User: The target is a DUF655 domain-containing protein from Nanoarchaeota, and the binder is a 69-residue minibinder.

Target: MFKKRLENSKIEEYAVILDFLPLGDPSKNLREPTAYAIGEYYFTLLLLTLKQGTKVEYLEEVYIGSSKREKVKSIIKRLKYEELTLLAKENLENAIMKILEKYESKFVEFFNKAGPINVRLHSLELIPGIGKAVLDRILEEREREPFKSYNDIENRVKGLKNIKKILAQRIIKEISGEEKIKLFTA

Starting binder: DDNDFLYGSPDDEEFEKVAAALEAFLKTPPENLDEETREFQEFAKELVENGETDKAVTYMFYFLKYLAQ

The two are predicted to dock like this:
Amino acid sequence: MFKKRLENSKIEEYAVILDFLPLGDPSKNLREPTAYAIGEYYFTLLLLTLKQGTKVEYLEEVYIGSSKREKVKSIIKRLKYEELTLLAKENLENAIMKILEKYESKFVEFFNKAGPINVRLHSLELIPGIGKAVLDRILEEREREPFKSYNDIENRVKGLKNIKKILAQRIIKEISGEEKIKLFTA
Amino acid sequence: DDNDFLYGSPDDEEFEKVAAALEAFLKTPPENLDEETREFQEFAKELVENGETDKAVTYMFYFLKYLAQ
Repeated sequence: MFKKRLENSKIEEYAVILDFLPLGDPSKNLREPTAYAIGEYYFTLLLLTLKQGTKVEYLEEVYIGSSKREKVKSIIKRLKYEELTLLAKENLENAIMKILEKYESKFVEFFNKAGPINVRLHSLELIPGIGKAVLDRILEEREREPFKSYNDIENRVKGLKNIKKILAQRIIKEISGEEKIKLFTA
Repeated sequence: DDNDFLYGSPDDEEFEKVAAALEAFLKTPPENLDEETREFQEFAKELVENGETDKAVTYMFYFLKYLAQ
């Protein structure tokens, strides 16, 4: 039971800093260095405490995995979108864009492998700007040759531009609860 | 939700306490454990044998929270 729960869990190894409160966060009843962050694998919003004397920059990547940590003291909890500070919300898109850049191969593979959700809806159509015409072009091009990069997709698929931006828009809608189907988020 | 225990992770002090608990746990005879706990013990032994001891400690922390719920 536990091993299966662990294997199904969406554990984050790295996170990107959204907001840093060096004196703590009264709204969360924390009196130690505190950070708001987004996980790089599943875009999980996280409340972190940092080791004393630690400084982080906005959009800095921090290790939060199971090995010894240099900066992060503890992961306190998963946050809902509404629990983010104003500054964390303002940094959210830029953090996601940084993650999309770092993990290009993962998202390119999504374009190569994504399939139908049901008989009437393809998972790619859930991404802003991808309607039936663009979808048909994606499917045709990927059958000819798998996509190698975001630029390769944009060059081969007429009508598809700014892939990182439209992916970020979709991810933010999933995080905020505006979309119930989770393509990229836990 | 069923996975909430996995988002609260150990700090350095908790990590060291759980590391000591893991060491004792791995020495417990498997016949003294129920099936689920024995399954986890085997998994944790494998992690340690593969050099992933810090991961085993963190997973022990999660297991203890799982048992406490």

What is the site like?

Advisor: It combines the target's N-terminal helix, bearing F2, K3, R5 and L6, with strands carrying T44, I75 and R78 and a loop that includes S66 to R69. It is rich in positive charge. The binder sets aromatic residues from its second and third helices against the helix, and runs its N-terminal loop along the strands. All structures and binding effects here are computational predictions, not experimental measurements.

User: Do the binder mutations G8→Q + E39→D + T58→Y improve predicted recognition of the target?

Advisor: Yes, predicted recognition improves, and this mutant becomes the running best. In the third helix, T58 hydrogen-bonds to the backbone of target S66. Y58 gives up that bond but lies against both S66 and R69, and an aromatic ring can suit arginine's flat charged group. Q8, like glycine, only grazes target I75 and I76, while D39 loosens the contact with target K3. The tyrosine may drive the gain, but it is not isolated.

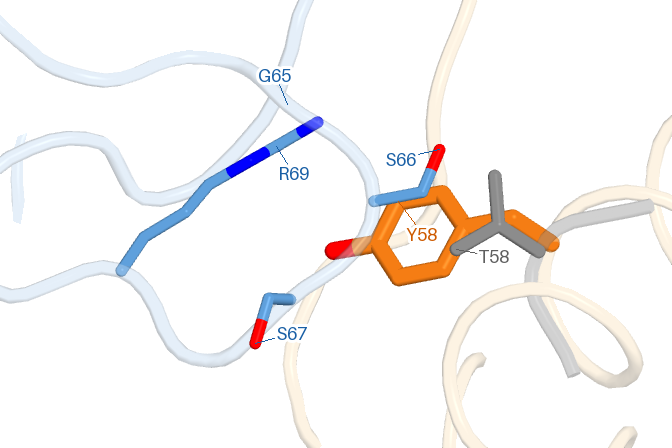
T58→Y near target S66 and R69, with the old side chain gray, the new one orange and target residues blue. Here and below, any dashes link polar atoms that lie close in one sampled model; the description keeps to bonds found in a majority of the models.

User: How does N3→R + Y7→L + D54→T change modelled binding?

Advisor: It erodes modelled binding. Y7, in the binder's loop, spans target T44, L46 and R78, whereas leucine retains only R78. R3 bonds to the backbone of target K10 but brings positive charge near R78, and T54 settles against target S67. Lost coverage and charge repulsion may outweigh the additions.

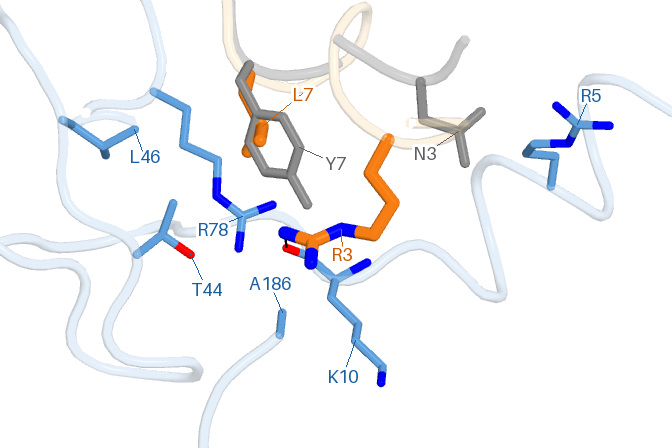
Y7→L and N3→R with target K10, T44, L46 and R78.

User: What is the expected outcome of Y7→G + Q8→V + E36→K?

Advisor: Probably greatly diminished binding, with no reliable placement on the target. Glycine removes the ring covering target T44, L46 and R78, and valine replaces a marginal contact. E36, in the second helix, hydrogen-bonds to the backbone of target F2, and lysine could plausibly be repelled by this positive region.

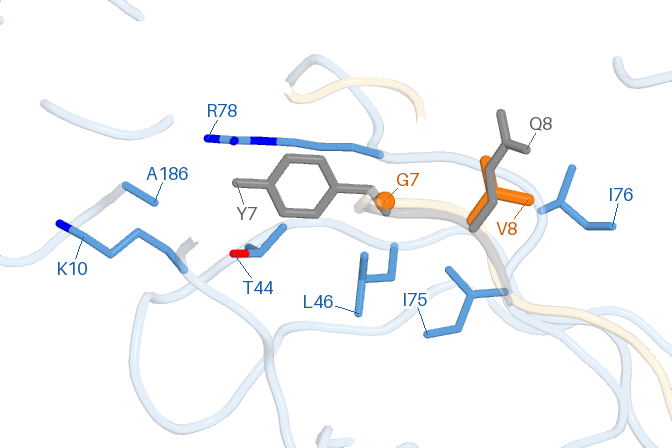
Y7→G and Q8→V with target T44, L46, I75, I76 and R78.

User: Does Y62→F improve recognition in the predictions?

Advisor: Yes, predicted recognition improves, making this the running best. Y62 in the third helix rests against target F2; phenylalanine keeps that contact and adds target L6. The only chemical difference is the hydroxyl, so this greasy patch appears to prefer a wholly nonpolar ring.

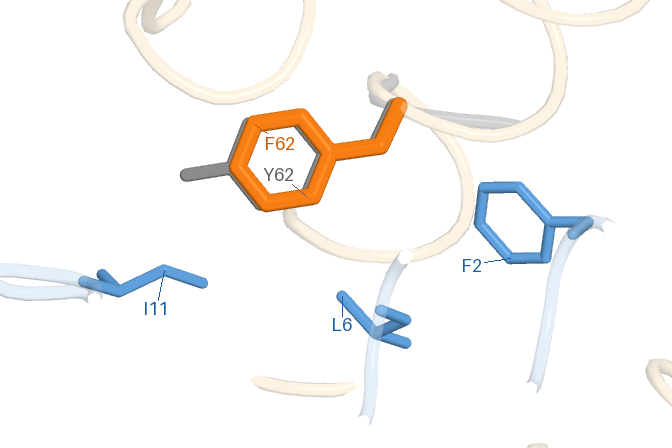
Y62→F beside target F2, L6 and I11.

User: What does N3→D do to computed binding?

Advisor: It leaves computed binding about as is, and the mutation is not kept. The binder's loop trades a hydrogen bond to target R5 for a salt bridge. The charges match, but water may compete enough to cancel any advantage.

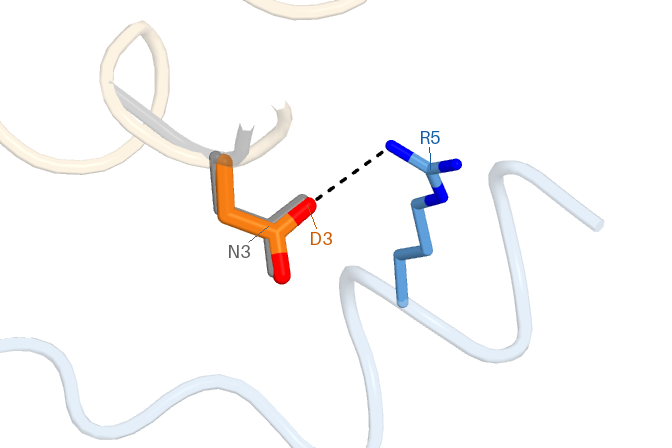
N3→D beside target R5.

User: What should I expect from Q8→M + Y59→W + F63→R?

Advisor: Probably much weaker binding. M8 still only brushes target I75 and I76, W59 still meets target L6, and R63 still meets target F2, so the contacts alone do not explain the drop. Arginine may be a poor partner for a hydrophobic patch flanked by positive charges, or tryptophan may be too bulky.

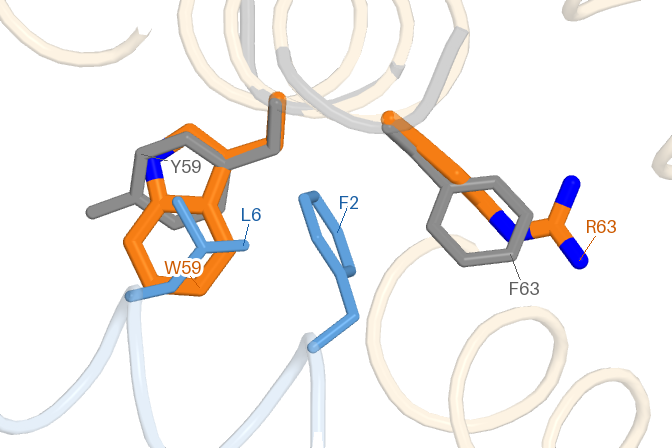
Y59→W and F63→R with target F2 and L6.

User: Is N3→Y + S9→T + Y66→W predicted to improve recognition?

Advisor: No, predicted recognition worsens sharply. Y3 touches target R5 without asparagine's hydrogen bond, W66 keeps target F2 but exchanges R5 for M1, and binder D2 loses its backbone bond to R5. T9 preserves serine's bonds to target R69 and I75. The weakened hold on R5 is a possible cause, though threonine's extra methyl cannot be cleared.

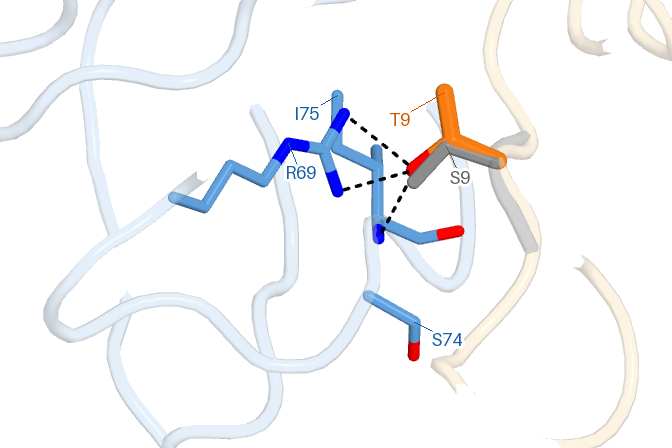
S9→T with target R69, S74 and I75.

User: How does Y59→F + F62→M + F63→P affect predicted binding?

Advisor: It severely erodes predicted binding, leaving the binder's position uncertain. These third-helix rings cover target F2 and L6 in the running best. The mutant removes two of them and the hydroxyl of the other. Proline cannot donate a helical backbone hydrogen bond, so it may also distort the whole contact face.

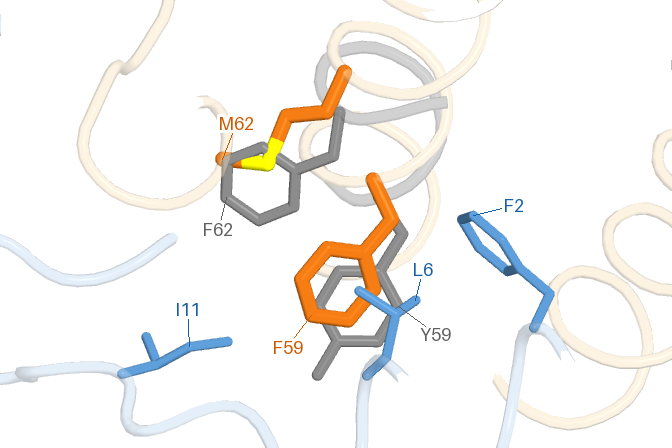
Y59→F and F62→M with target F2, L6 and I11.

User: What is the likely result of L6→E + D11→F + Y58→H?

Advisor: Probably far poorer binding, and no dependable complex emerges. In the running best, binder L6 touches target S9, D11 lies against target K73, and Y58 contacts target S66 and hydrogen-bonds to R69. Charging the leucine position, removing an acid beside lysine and shortening the ring could each contribute.

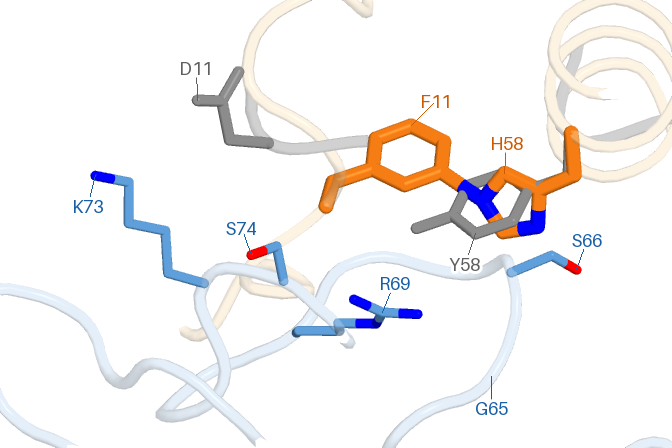
Y58→H and D11→F, overlaid on the earlier design's pose, with target S66, R69 and K73.

User: Does S9→N + Y58→V + F62→L improve modelled recognition?

Advisor: No, modelled recognition is much worse, and the binder shifts. Binder S9 hydrogen-bonds to target R69 and pairs backbone to backbone with I75. Asparagine loses these bonds, bonding to the backbone of target S67 instead. V58 no longer reaches R69, and L62 keeps target F2 but loses L6. Several anchors slip together, and the new contacts elsewhere apparently cannot compensate.

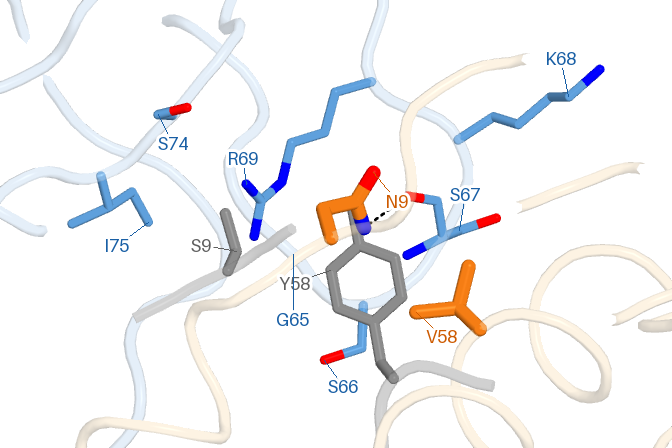
S9→N and Y58→V with target S66, S67, R69 and I75.

User: What do the predictions say about Y7→N + P10→V + Y58→R?

Advisor: The mutant heavily erodes predicted binding and has no well-defined position. Asparagine is probably too small to cover target T44, L46 and R78 as Y7 does, and R58 would put positive charge by target R69. P10 hardly meets the target, although its rigidity may help shape the binder's loop.

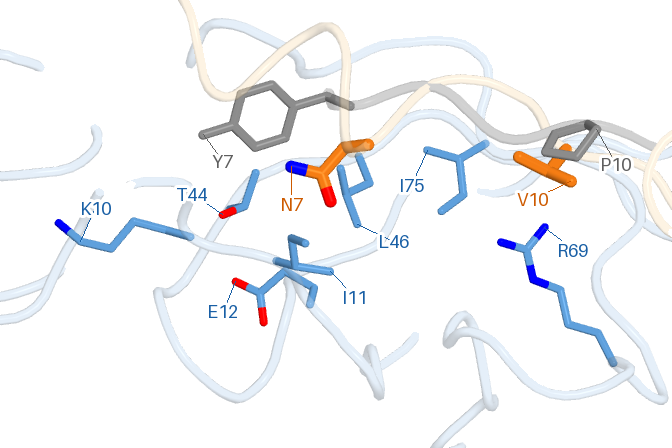
Y7→N and P10→V with target T44, L46, R69 and I75.

User: What outcome is expected for D1→G + D11→E + D54→P?

Advisor: Probably a large loss of binding, with the binder displaced. E11 gains a salt bridge to target K73 but also approaches a like charge. Position 1 has no lasting contact either way, and P54 only skims target S66. Binder Y58 loses its close fit against target R69, and binder D2 its bond to target R5. Proline may disturb the third helix, though the cause is unresolved.

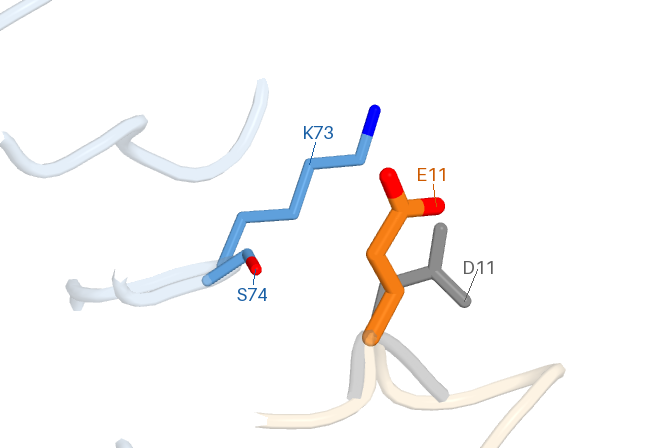
D11→E beside target K73 and S74.

User: Does A24→K improve computed recognition?

Advisor: No; computed recognition is essentially unaffected, and the running best stands. Neither side chain at this first-helix position makes sustained contact with the target, which probably explains the indifference.

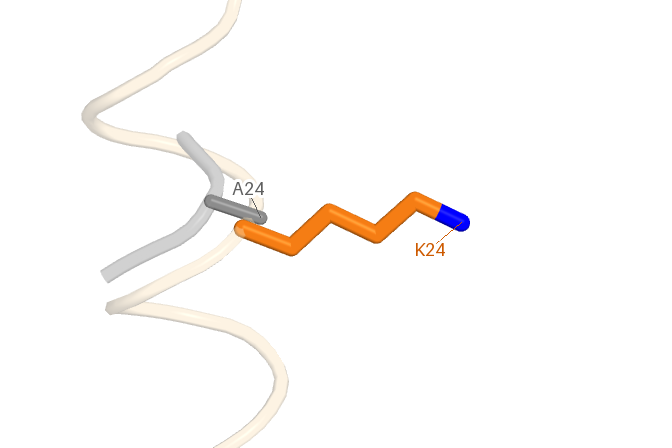
A24→K, with no target residue near enough to draw.

User: How does N3→D + Q8→I + P10→Y alter expected binding?

Advisor: It strongly erodes expected binding, and the binder cannot be placed with confidence. N3→D is neutral alone, so suspicion falls on the other mutations. Q8 and P10 have little target contact, but they flank binder S9, and replacing them may disrupt its backbone pairing with target I75.

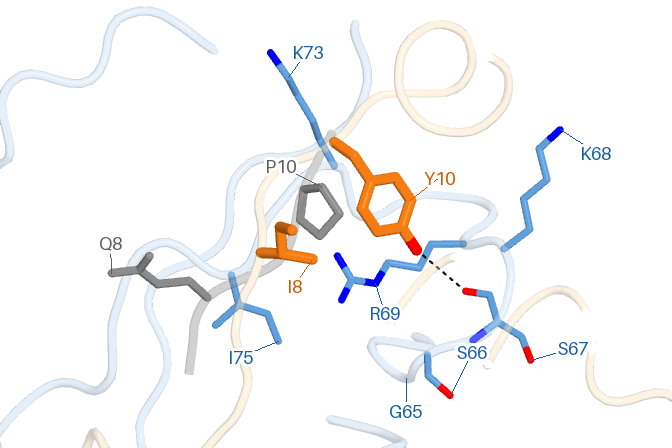
P10→Y and Q8→I with target R69, K73 and I75.

User: What is the expected outcome of N3→D + F15→N + M60→F?

Advisor: Probably improved binding, and this becomes the running best. D3 again forms a salt bridge with target R5. Positions 15 and 60, in the first and third helices, have no persistent target contact before or after. Elsewhere, binder D12 gains a salt bridge to target K68 and D54 closes against target S66 and S67, while Y58 loses its close fit with R69. Since N3→D alone is neutral, one or both of the other mutations may help indirectly by adjusting the helices.

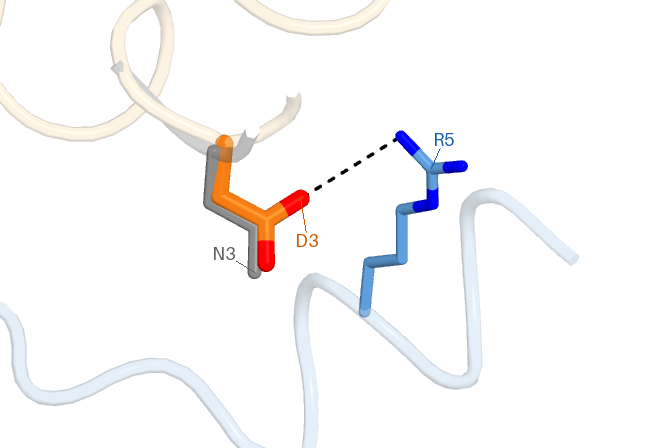
N3→D next to target R5.

User: Which design is best overall?

Advisor: That last mutant, which carries N3→D + G8→Q + F15→N + E39→D + T58→Y + M60→F + Y62→F. It is predicted to bind far better than the starting design, with a confidently modelled interface.

Final binder: DDDDFLYQSPDDEENEKVAAALEAFLKTPPENLDEETRDFQEFAKELVENGETDKAVYYFFFFLKYLAQ

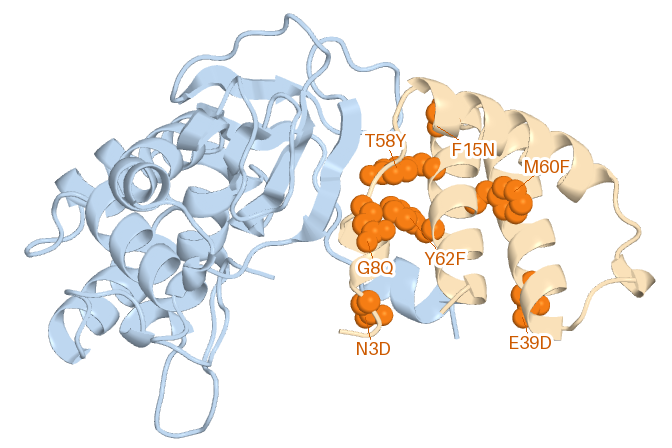
The final complex, with the target pale blue, the binder pale orange and side chains that differ from the start as orange spheres.

User: What does this target want from a binder?

Advisor: The predictions favor an aromatic cluster around target F2 and L6, supplied by binder F40, F43, Y59, F62, F63 and Y66. The clearest single lesson is phenylalanine over tyrosine at position 62. Along the strands, they favor a large ring at binder position 7 against target T44 and R78, and serine at position 9 bonding to target I75 and R69. Tyrosine at position 58 suits the target's S66 loop.

Acidic binder residues complement the edges: D3 pairs with target R5, D12 with K51 and K68, and E36 with the backbone of F2. An extra salt bridge alone, however, need not improve predicted binding.

The predictions argue against shrinking the contact rings, adding positive charge at the interface, placing proline in the third helix or replacing binder S9 and P10. These warnings come from combined mutations, so each individual penalty remains uncertain.